The target is a ProQ/FINO family protein from Klebsiella, or possibly one domain of it.

Target sequence: WPDFDKGKFRPMKVGIKEQVKAYIDAHPDCGMTFGQWVQAVRVVTGRIEYQRCVKEGEPRYGIHGEPAGVVSAREAEYARLRVARIKARLDAFRDAREKKQHDA

Starting nanobody, numbered sequentially along the chain: EVQLVESGGGLVQPGGSLRLSCAASGRIYYIYASGWYRQAPGKGRELVAGILSGGGRTGYADSVKGRFTISRDNAKNTLYLQMNSLRPEDTAVYYCAFEIEDDDDNPFETEEYWGQGTLVTVSS

Predicted complex (target, then binder):
């Protein structure tokens, strides 16, 4: 599942849930249930690295790596807001832990 | 639609304890992050404590470490803040906030929800 590659996130296509459900229904032995896929996507989309790649005009990709639309201005705005929230939380928690351990 | 209800605020003497609760109700498919914030009069809102879903990590502002404990009951979608050894400078309106997936059809979109706030006053 290329979208779960830790080294290279890319914007997922609109409608990817339907694409994946159809794929899993057609390949019951693929080793992935739809519920497992949903949980994995939540982990991926919750990472700041994923949200940072979701910029206006960037290609979106289906599960086979095929281009499937582009990131709209509205979608990019949602991603920017989410990046800001994630970054603020990570910085606050990282700074507090670092000060606790290494404030010298 | 998701609703957050805070409770547990009040007036307490210095050195006292309070436990804040924040119950989330409604259509909740996944909680990405949750936390407590506070705003003292004439000041900006600051993060007090938070829980990140992706690793179970918790974090605290330096001013409350060792005194406050954040926890979450995932079965009840309820966030707690145990506040011990309270000081006058802890006086503020405390807000809970959740970043939630509230639409099953689109796992890429989340909404941030805030409670109305609960007042904590620490005074003699």
């Amino acid at each position: 599942w290329p979208d779960f590659d830790k080294g290279k996130f890319r914007p997922m296509k609109v409608g990817i849930k339907e694409q994946v459900k159809a794929y899993i229904d057609a390949h019951p032995d693929c080793g992935m249930t739809f519920g497992q896929w949903v949980q994995a996507v939540r982990v991926v989309t919750g990472r700041i690295e994923y949200q940072r790649c979701v910029k206006e005009g960037e290609p979106r990709y289906g599960i086979h790596g095929e281009p499937a639309g582009v990131v709209s201005a509205r979608e990019a705005e949602y991603a920017r807001l989410r990046v800001a929230r994630i970054k603020a939380r990570l910085d606050a928690f990282r700074d507090a832990r670092e000060k606790k351990q290494h404030d010298a | 639609e998701v609703q957050l209800v805070e409770s547990g605020g009040g007036l307490v003497q210095p050195g006292g304890s309070l436990r804040l609760s924040c119950a989330a109700s409604g259509r909740i498919y996944y909680i990405y992050a949750s936390g407590w914030y506070r705003q003292a009069p004439g000041k900006g809102r600051e993060l007090v404590a938070g829980i990140l879903s992706g690793g179970g990590r918790t974090g605290y502002a330096d001013s409350v470490k060792g005194r406050f404990t954040i926890s979450r009951d995932n079965a009840k979608n309820t966030l707690y803040l145990q506040m011990n050894s309270l000081r006058p400078e802890d006086t503020a309106v405390y807000y809970c906030a959740f970043e939630i997936e509230d639409d099953d059809d689109n796992p890429f979109e989340t909404e941030e929800y805030w409670g109305q706030g609960t007042l904590v006053t620490v005074s003699s």

All structures and binding outcomes here were predicted by computer, and none was measured.

The first variant, Y29S/Y30D, was expected to be a weaker binder than the starting design. In the nanobody's CDR1, Tyr29 had made a backbone hydrogen bond to the target's Arg42, and Tyr30 had rested against the same arginine. The variant could not be placed reliably on the target. Serine can still make a backbone bond, so the loss of aromatic surface is a plausible cause, though the two mutations were not separated.

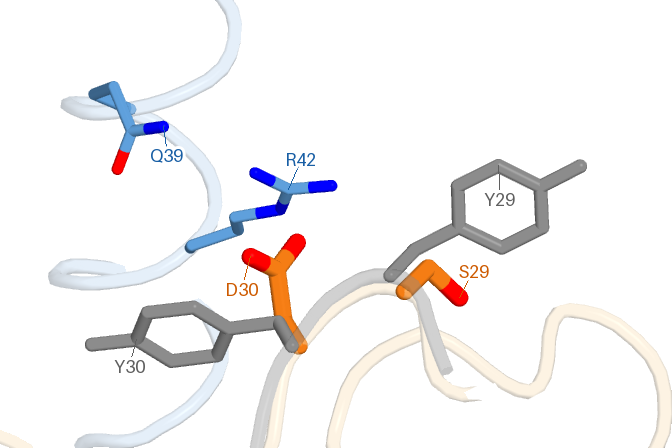
Y29S/Y30D laid onto the earlier pose near Gln39 and Arg42, with old side chains in gray, new ones in orange and target residues in blue. Each close-up shows one of several predicted models, with close polar atoms joined by dashes; some don't hold up in repeat predictions, and the text doesn't count them.

Y30S/D104Y was expected to hurt badly. It removed the Tyr30 ring from the target's Arg42 and replaced CDR3's Asp104, whose backbone had bonded to the target's Lys17. No dependable binding arrangement emerged. Serine offers little surface to an arginine, and losing an acid near a lysine may have added to the cost.

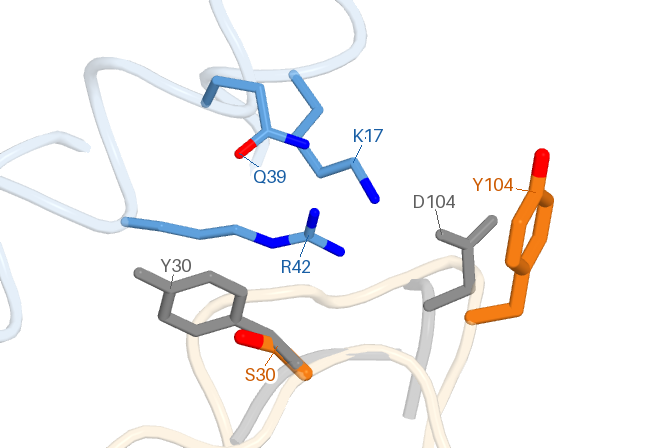
Y30S/D104Y superimposed on the earlier pose, beside the target's Lys17, Gln39 and Arg42.

The single mutation Y32N, in CDR1, was expected to weaken binding. Tyr32 had touched the target's Arg42, Gly46 and Arg82 and formed a hydrogen bond with Thr45. With asparagine, the position of the nanobody became uncertain. Asparagine can form hydrogen bonds, but it probably lacked the reach and broad face needed to lie among these residues.

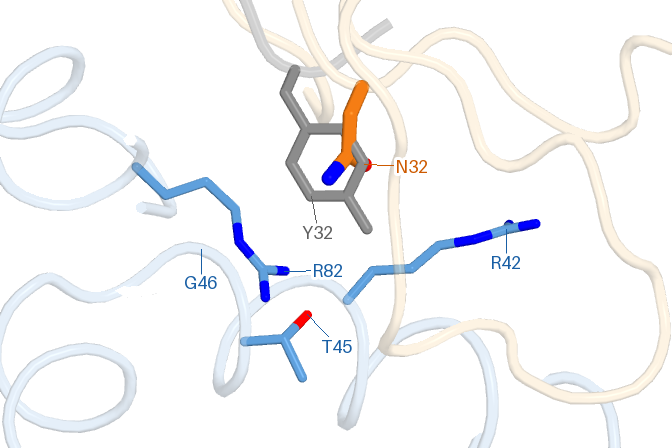
Y32N with the target's Arg42, Thr45, Gly46 and Arg82.

Y32T/E112F was expected to be a much weaker binder. Besides shortening residue 32, it removed CDR3's Glu112, which had lain along the target's Arg85 and formed a salt bridge with it. The complex was too uncertain to show new contacts. The result was consistent with a need for a large side chain at 32, and the lost charge may have compounded the damage.

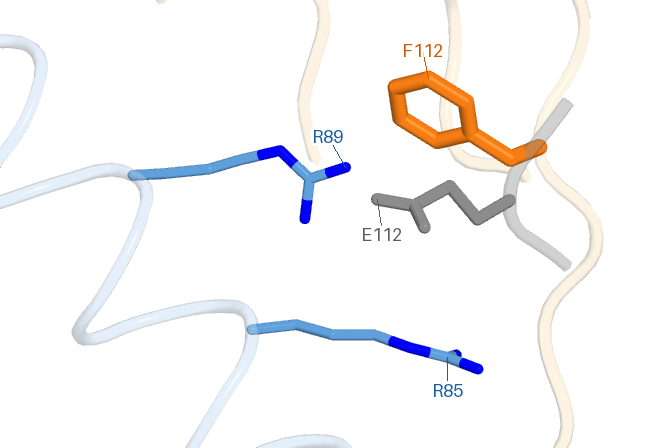
E112F near the target's Arg85 and Arg89.

In CDR2, L52S was expected to hurt. Leu52 had nestled against the target's Phe93 and Arg89, both on a helix, and the serine variant had no trustworthy placement. A small polar residue was presumably a poor neighbor for an aromatic ring and the hydrocarbon stem of an arginine.

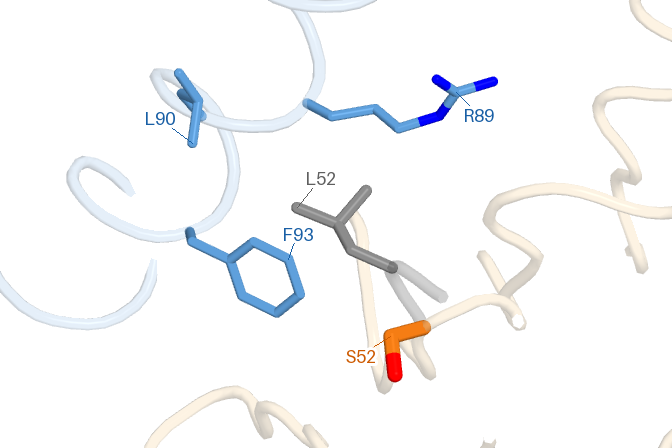
L52S beside the target's Arg89, Leu90 and Phe93.

E101P was expected to weaken binding greatly. Glu101, in CDR3, had formed a salt bridge with the target's Arg42, and the proline variant found no well-defined way to bind. Proline removes the charge and also restricts the backbone, so either the missing bridge or a distorted loop could have been responsible.

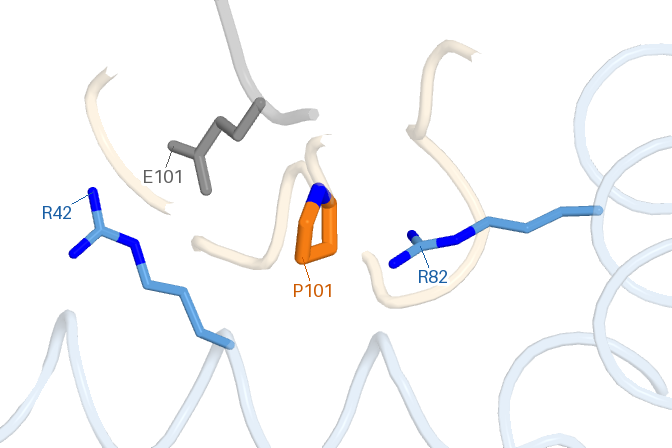
E101P overlaid on the earlier pose, near the target's Arg42 and Arg82.

With F108Y, in CDR3, the nanobody was expected to bind about as well as before. Phe108 had contacted the target's Met12 and Ile16, whereas the tyrosine lay against Val14, Thr45 and Arg60. The framework's Lys65 also lost touch with the target's Ala96. The ring seemed to trade one set of neighbors for another without net benefit, and the starting design remained the best so far.

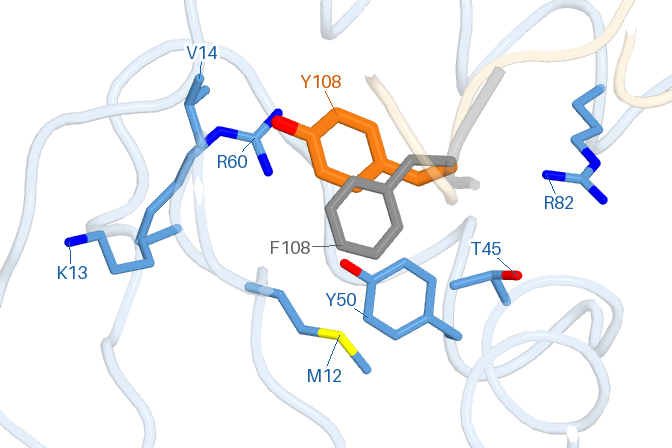
F108Y among target residues including Met12, Val14, Thr45 and Arg60.

The CDR2 variant G54I/R57W was expected to be a stronger binder. Gly54 had made no consistent contact, while isoleucine reached the target's Val43. Arg57 had only grazed the target's Leu90, while tryptophan lay against Arg97. Elsewhere, the nanobody's Asp62 met the target's Lys99, although Tyr32 lost its contact with Gly46 and Glu112 its salt bridge with Arg85. Adding nonpolar surface and removing a positive charge near a basic helix could both have helped, so neither mutation could take sole credit. The pair was carried forward in the best design so far.

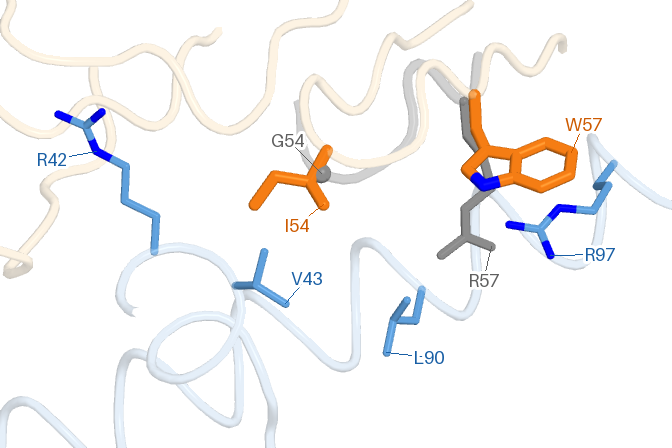
G54I/R57W with the target's Arg42, Val43, Leu90 and Arg97.

L52M/E109I was expected to make little difference and was not kept. Methionine did not maintain Leu52's contacts with the target's Arg89 and Phe93. In CDR3, isoleucine preserved Glu109's contact with the target's Tyr78 but gave up its salt bridge with Arg74. Meanwhile, the nanobody's Trp57 reached Lys100 and its Glu99 paired with Arg85, while its Asp62 left Lys99 and approached the similarly charged Asp95. Gains and losses may have balanced. Since methionine was tolerated here, the earlier cost of serine probably involved size or polarity as well as lost contacts.

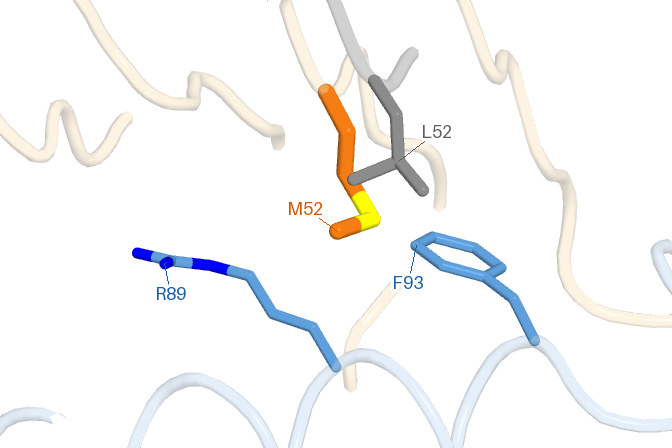
L52M near the target's Arg89 and Phe93.

D104E/F108M, both in CDR3, was expected to be a weaker binder. In the best design so far, Asp104 formed a salt bridge with the target's Lys17, and Phe108 now sat against Trp37 and Val41, with a backbone hydrogen bond to Arg82. Glu104 made only a backbone bond to Lys17, and Met108 lay instead by Met12, Ile16 and Thr45. The nanobody shifted, with Ala33 and Leu52 leaving the target's Arg89 as Leu47 reached it, and Trp57 gaining Ala96 and Lys100. Even these conservative mutations apparently disturbed the fit, though their separate effects were unknown.

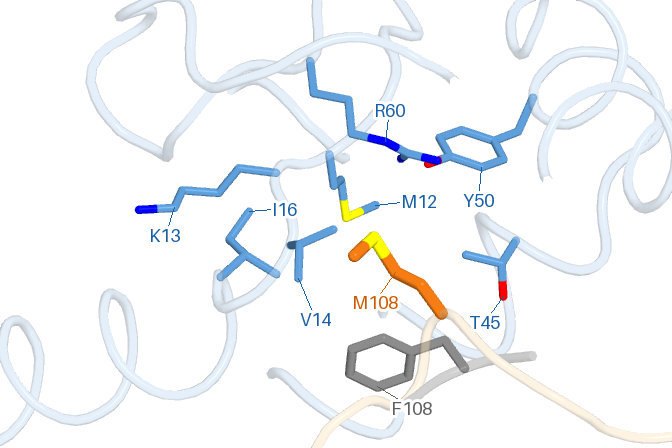
F108M with target residues including Met12, Ile16 and Thr45.

Binding was expected to stay roughly level with F108E/T110A, which was set aside. Glu108 left the target's Trp37 and Val41 for Thr45 and Tyr50, forming a salt bridge with Arg60, a hydrogen bond with Tyr50 and backbone bonds with Gln51 and Arg82. Ala110 retained Thr110's contact with Arg82 and backbone bond to Arg85, but lost the one to Tyr78. As the nanobody repositioned, its Glu99 gained a salt bridge with Arg85 and its Glu109 lost the one with Arg74. New polar contacts seemed to compensate for the missing ring, suggesting that CDR3 had more than one way to settle.

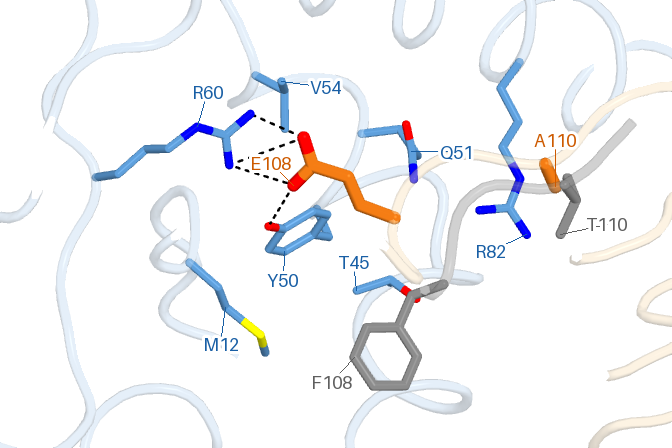
F108E/T110A near target residues including Thr45, Tyr50, Gln51, Arg60 and Arg82.

Y30M/T58A was expected to hurt severely. Tyr30 had lain against the target's Arg42, while CDR2's Thr58 had merely brushed Phe93. The variant's placement was unreliable. Methionine supplies bulk but no flat ring to set against an arginine, which makes residue 30 the likelier cause. Still, Tyr30 was never changed alone, and Thr58 might have supported its own loop.

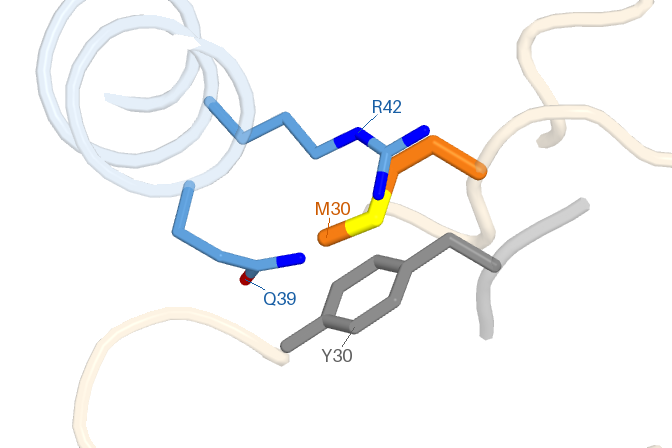
Y30M beside the target's Gln39 and Arg42.

P107D, in CDR3, was expected to help. Pro107 had leaned on the target's Lys17, whereas aspartate formed a hydrogen bond with the backbone of Gly15, in the loop just before a helix. The neighboring Phe108 gained contacts with the target's Lys17 and Val38, and Trp57 reached Lys100. Aspartate suits the exposed backbone NH groups near the start of a helix, and removing proline may also have let CDR3 settle. These benefits apparently outweighed the proximity of the target's negatively charged Glu18. The mutation joined G54I/R57W in the best design so far.

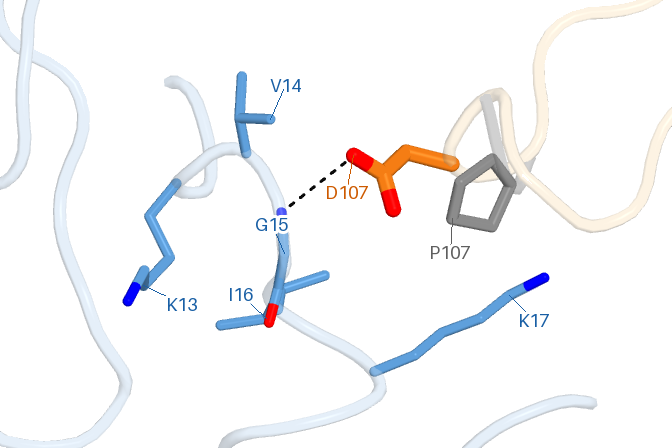
P107D alongside the target's Lys13, Val14, Gly15, Ile16 and Lys17.

G59N/E109S was expected to give a weaker binder. Gly59, in CDR2, had scarcely met the target's Ala96, while asparagine touched Phe93 and bonded to its backbone. Ser109, however, lost the glutamate's salt bridge with Arg74 and most of its contact with Tyr78. The nanobody moved, and although its Asp105 and Asn106 picked up contacts, Asp107 lost its bond to the target's Gly15 and came close to Glu75. Because isoleucine at 109 had been tolerated without the salt bridge, the reduced contact with Tyr78 or a displacement caused by Asn59 was a likelier explanation than charge alone.

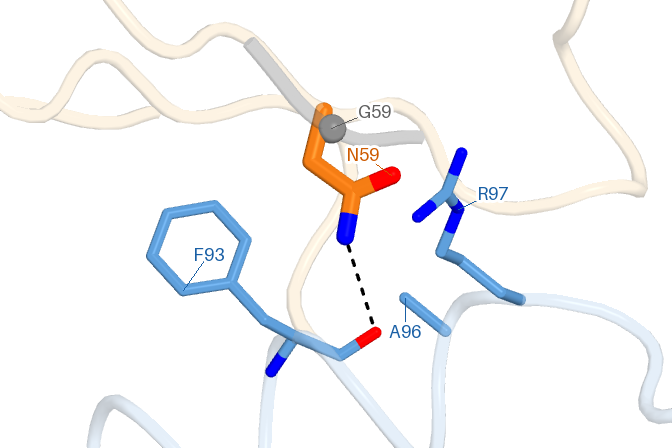
G59N with the target's Phe93, Ala96 and Arg97.

With D105Y/N106Y, the nanobody was expected to be a stronger binder. Neither original CDR3 residue had held a lasting contact. Both tyrosines reached the target's Val14, and Tyr106 also lay against Arg74 and Glu75, forming a hydrogen bond with the latter. The nanobody's Glu101 gained a salt bridge with Lys17, and its Asp107 bonded to the backbone of Ile16 and Lys17. In exchange, Asp104 lost its bonds to Lys17 and Trp57 left Lys100. Tyrosine probably suited this mixed surface by offering both a ring and a hydroxyl. Both mutations were kept in the best design so far.

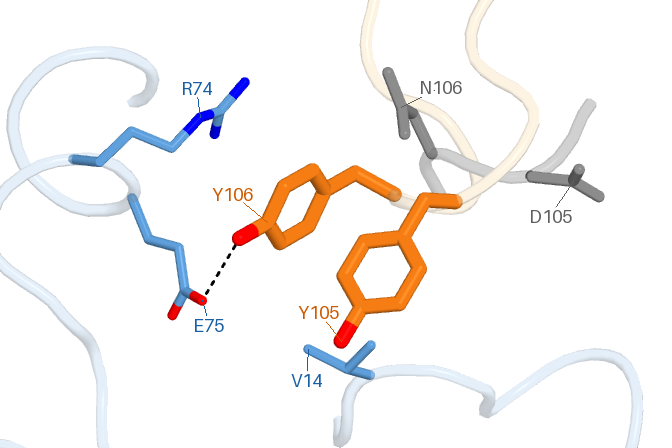
D105Y/N106Y next to the target's Val14, Arg74 and Glu75.

L52F/E101I was expected to be a far weaker binder. Leu52 had fitted against the target's Arg89 and Phe93, and Glu101 had formed salt bridges with both Lys17 and Arg42. No credible arrangement was found for the variant. Phenylalanine may have crowded the site, but the result also echoed E101P, consistent with a need for negative charge at 101.

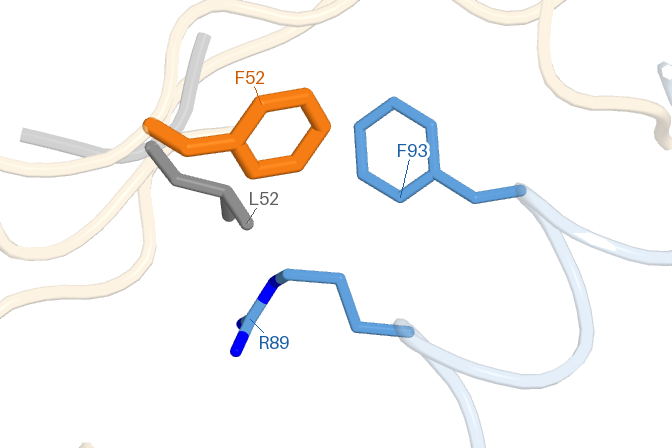
L52F placed onto the earlier pose, near the target's Arg89 and Phe93.

The best design overall carried G54I/R57W/D105Y/N106Y/P107D. It was expected to be a much stronger binder than the starting nanobody, and its interface was predicted with confidence.

Final sequence: EVQLVESGGGLVQPGGSLRLSCAASGRIYYIYASGWYRQAPGKGRELVAGILSIGGWTGYADSVKGRFTISRDNAKNTLYLQMNSLRPEDTAVYYCAFEIEDDDYYDFETEEYWGQGTLVTVSS

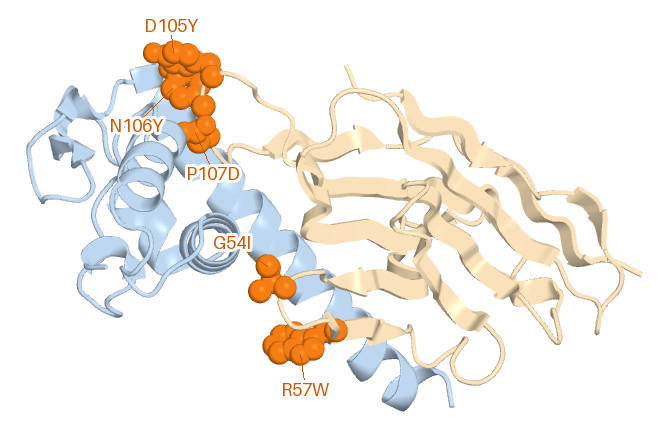
The whole final complex, with the target in pale blue, the nanobody in pale orange and side chains that differ from the start as orange spheres.

The predictions favored a binder that met this target's many basic residues with acids and aromatic rings. The target's Arg42 was central, contacted by the nanobody's Tyr30, Tyr32, Glu101 and Phe108. Glu101 also paired with Lys17, while the nanobody's Glu99 paired with Arg82 and Arg89, Glu109 with Arg74, Glu111 with Arg85, and Glu46 with Lys99. Nonpolar side chains suited the remaining patches, with the nanobody's Leu47 and Leu52 at Phe93 and its Ile54 at Val43. Trp57 arrived together with Ile54 but held no steady contact in the final model, leaving its contribution uncertain.

In CDR3, the predictions favored tyrosines at 105 and 106 over the target's Val14, and an aspartate at 107 to bond with the backbone of Ile16 and Lys17. Position 108 was more forgiving, tolerating tyrosine or, alongside T110A, glutamate. The changes to avoid were those that removed the CDR1 rings, took the acid from 101 or put a small polar residue at 52, since every variant carrying one was expected to be a weaker binder.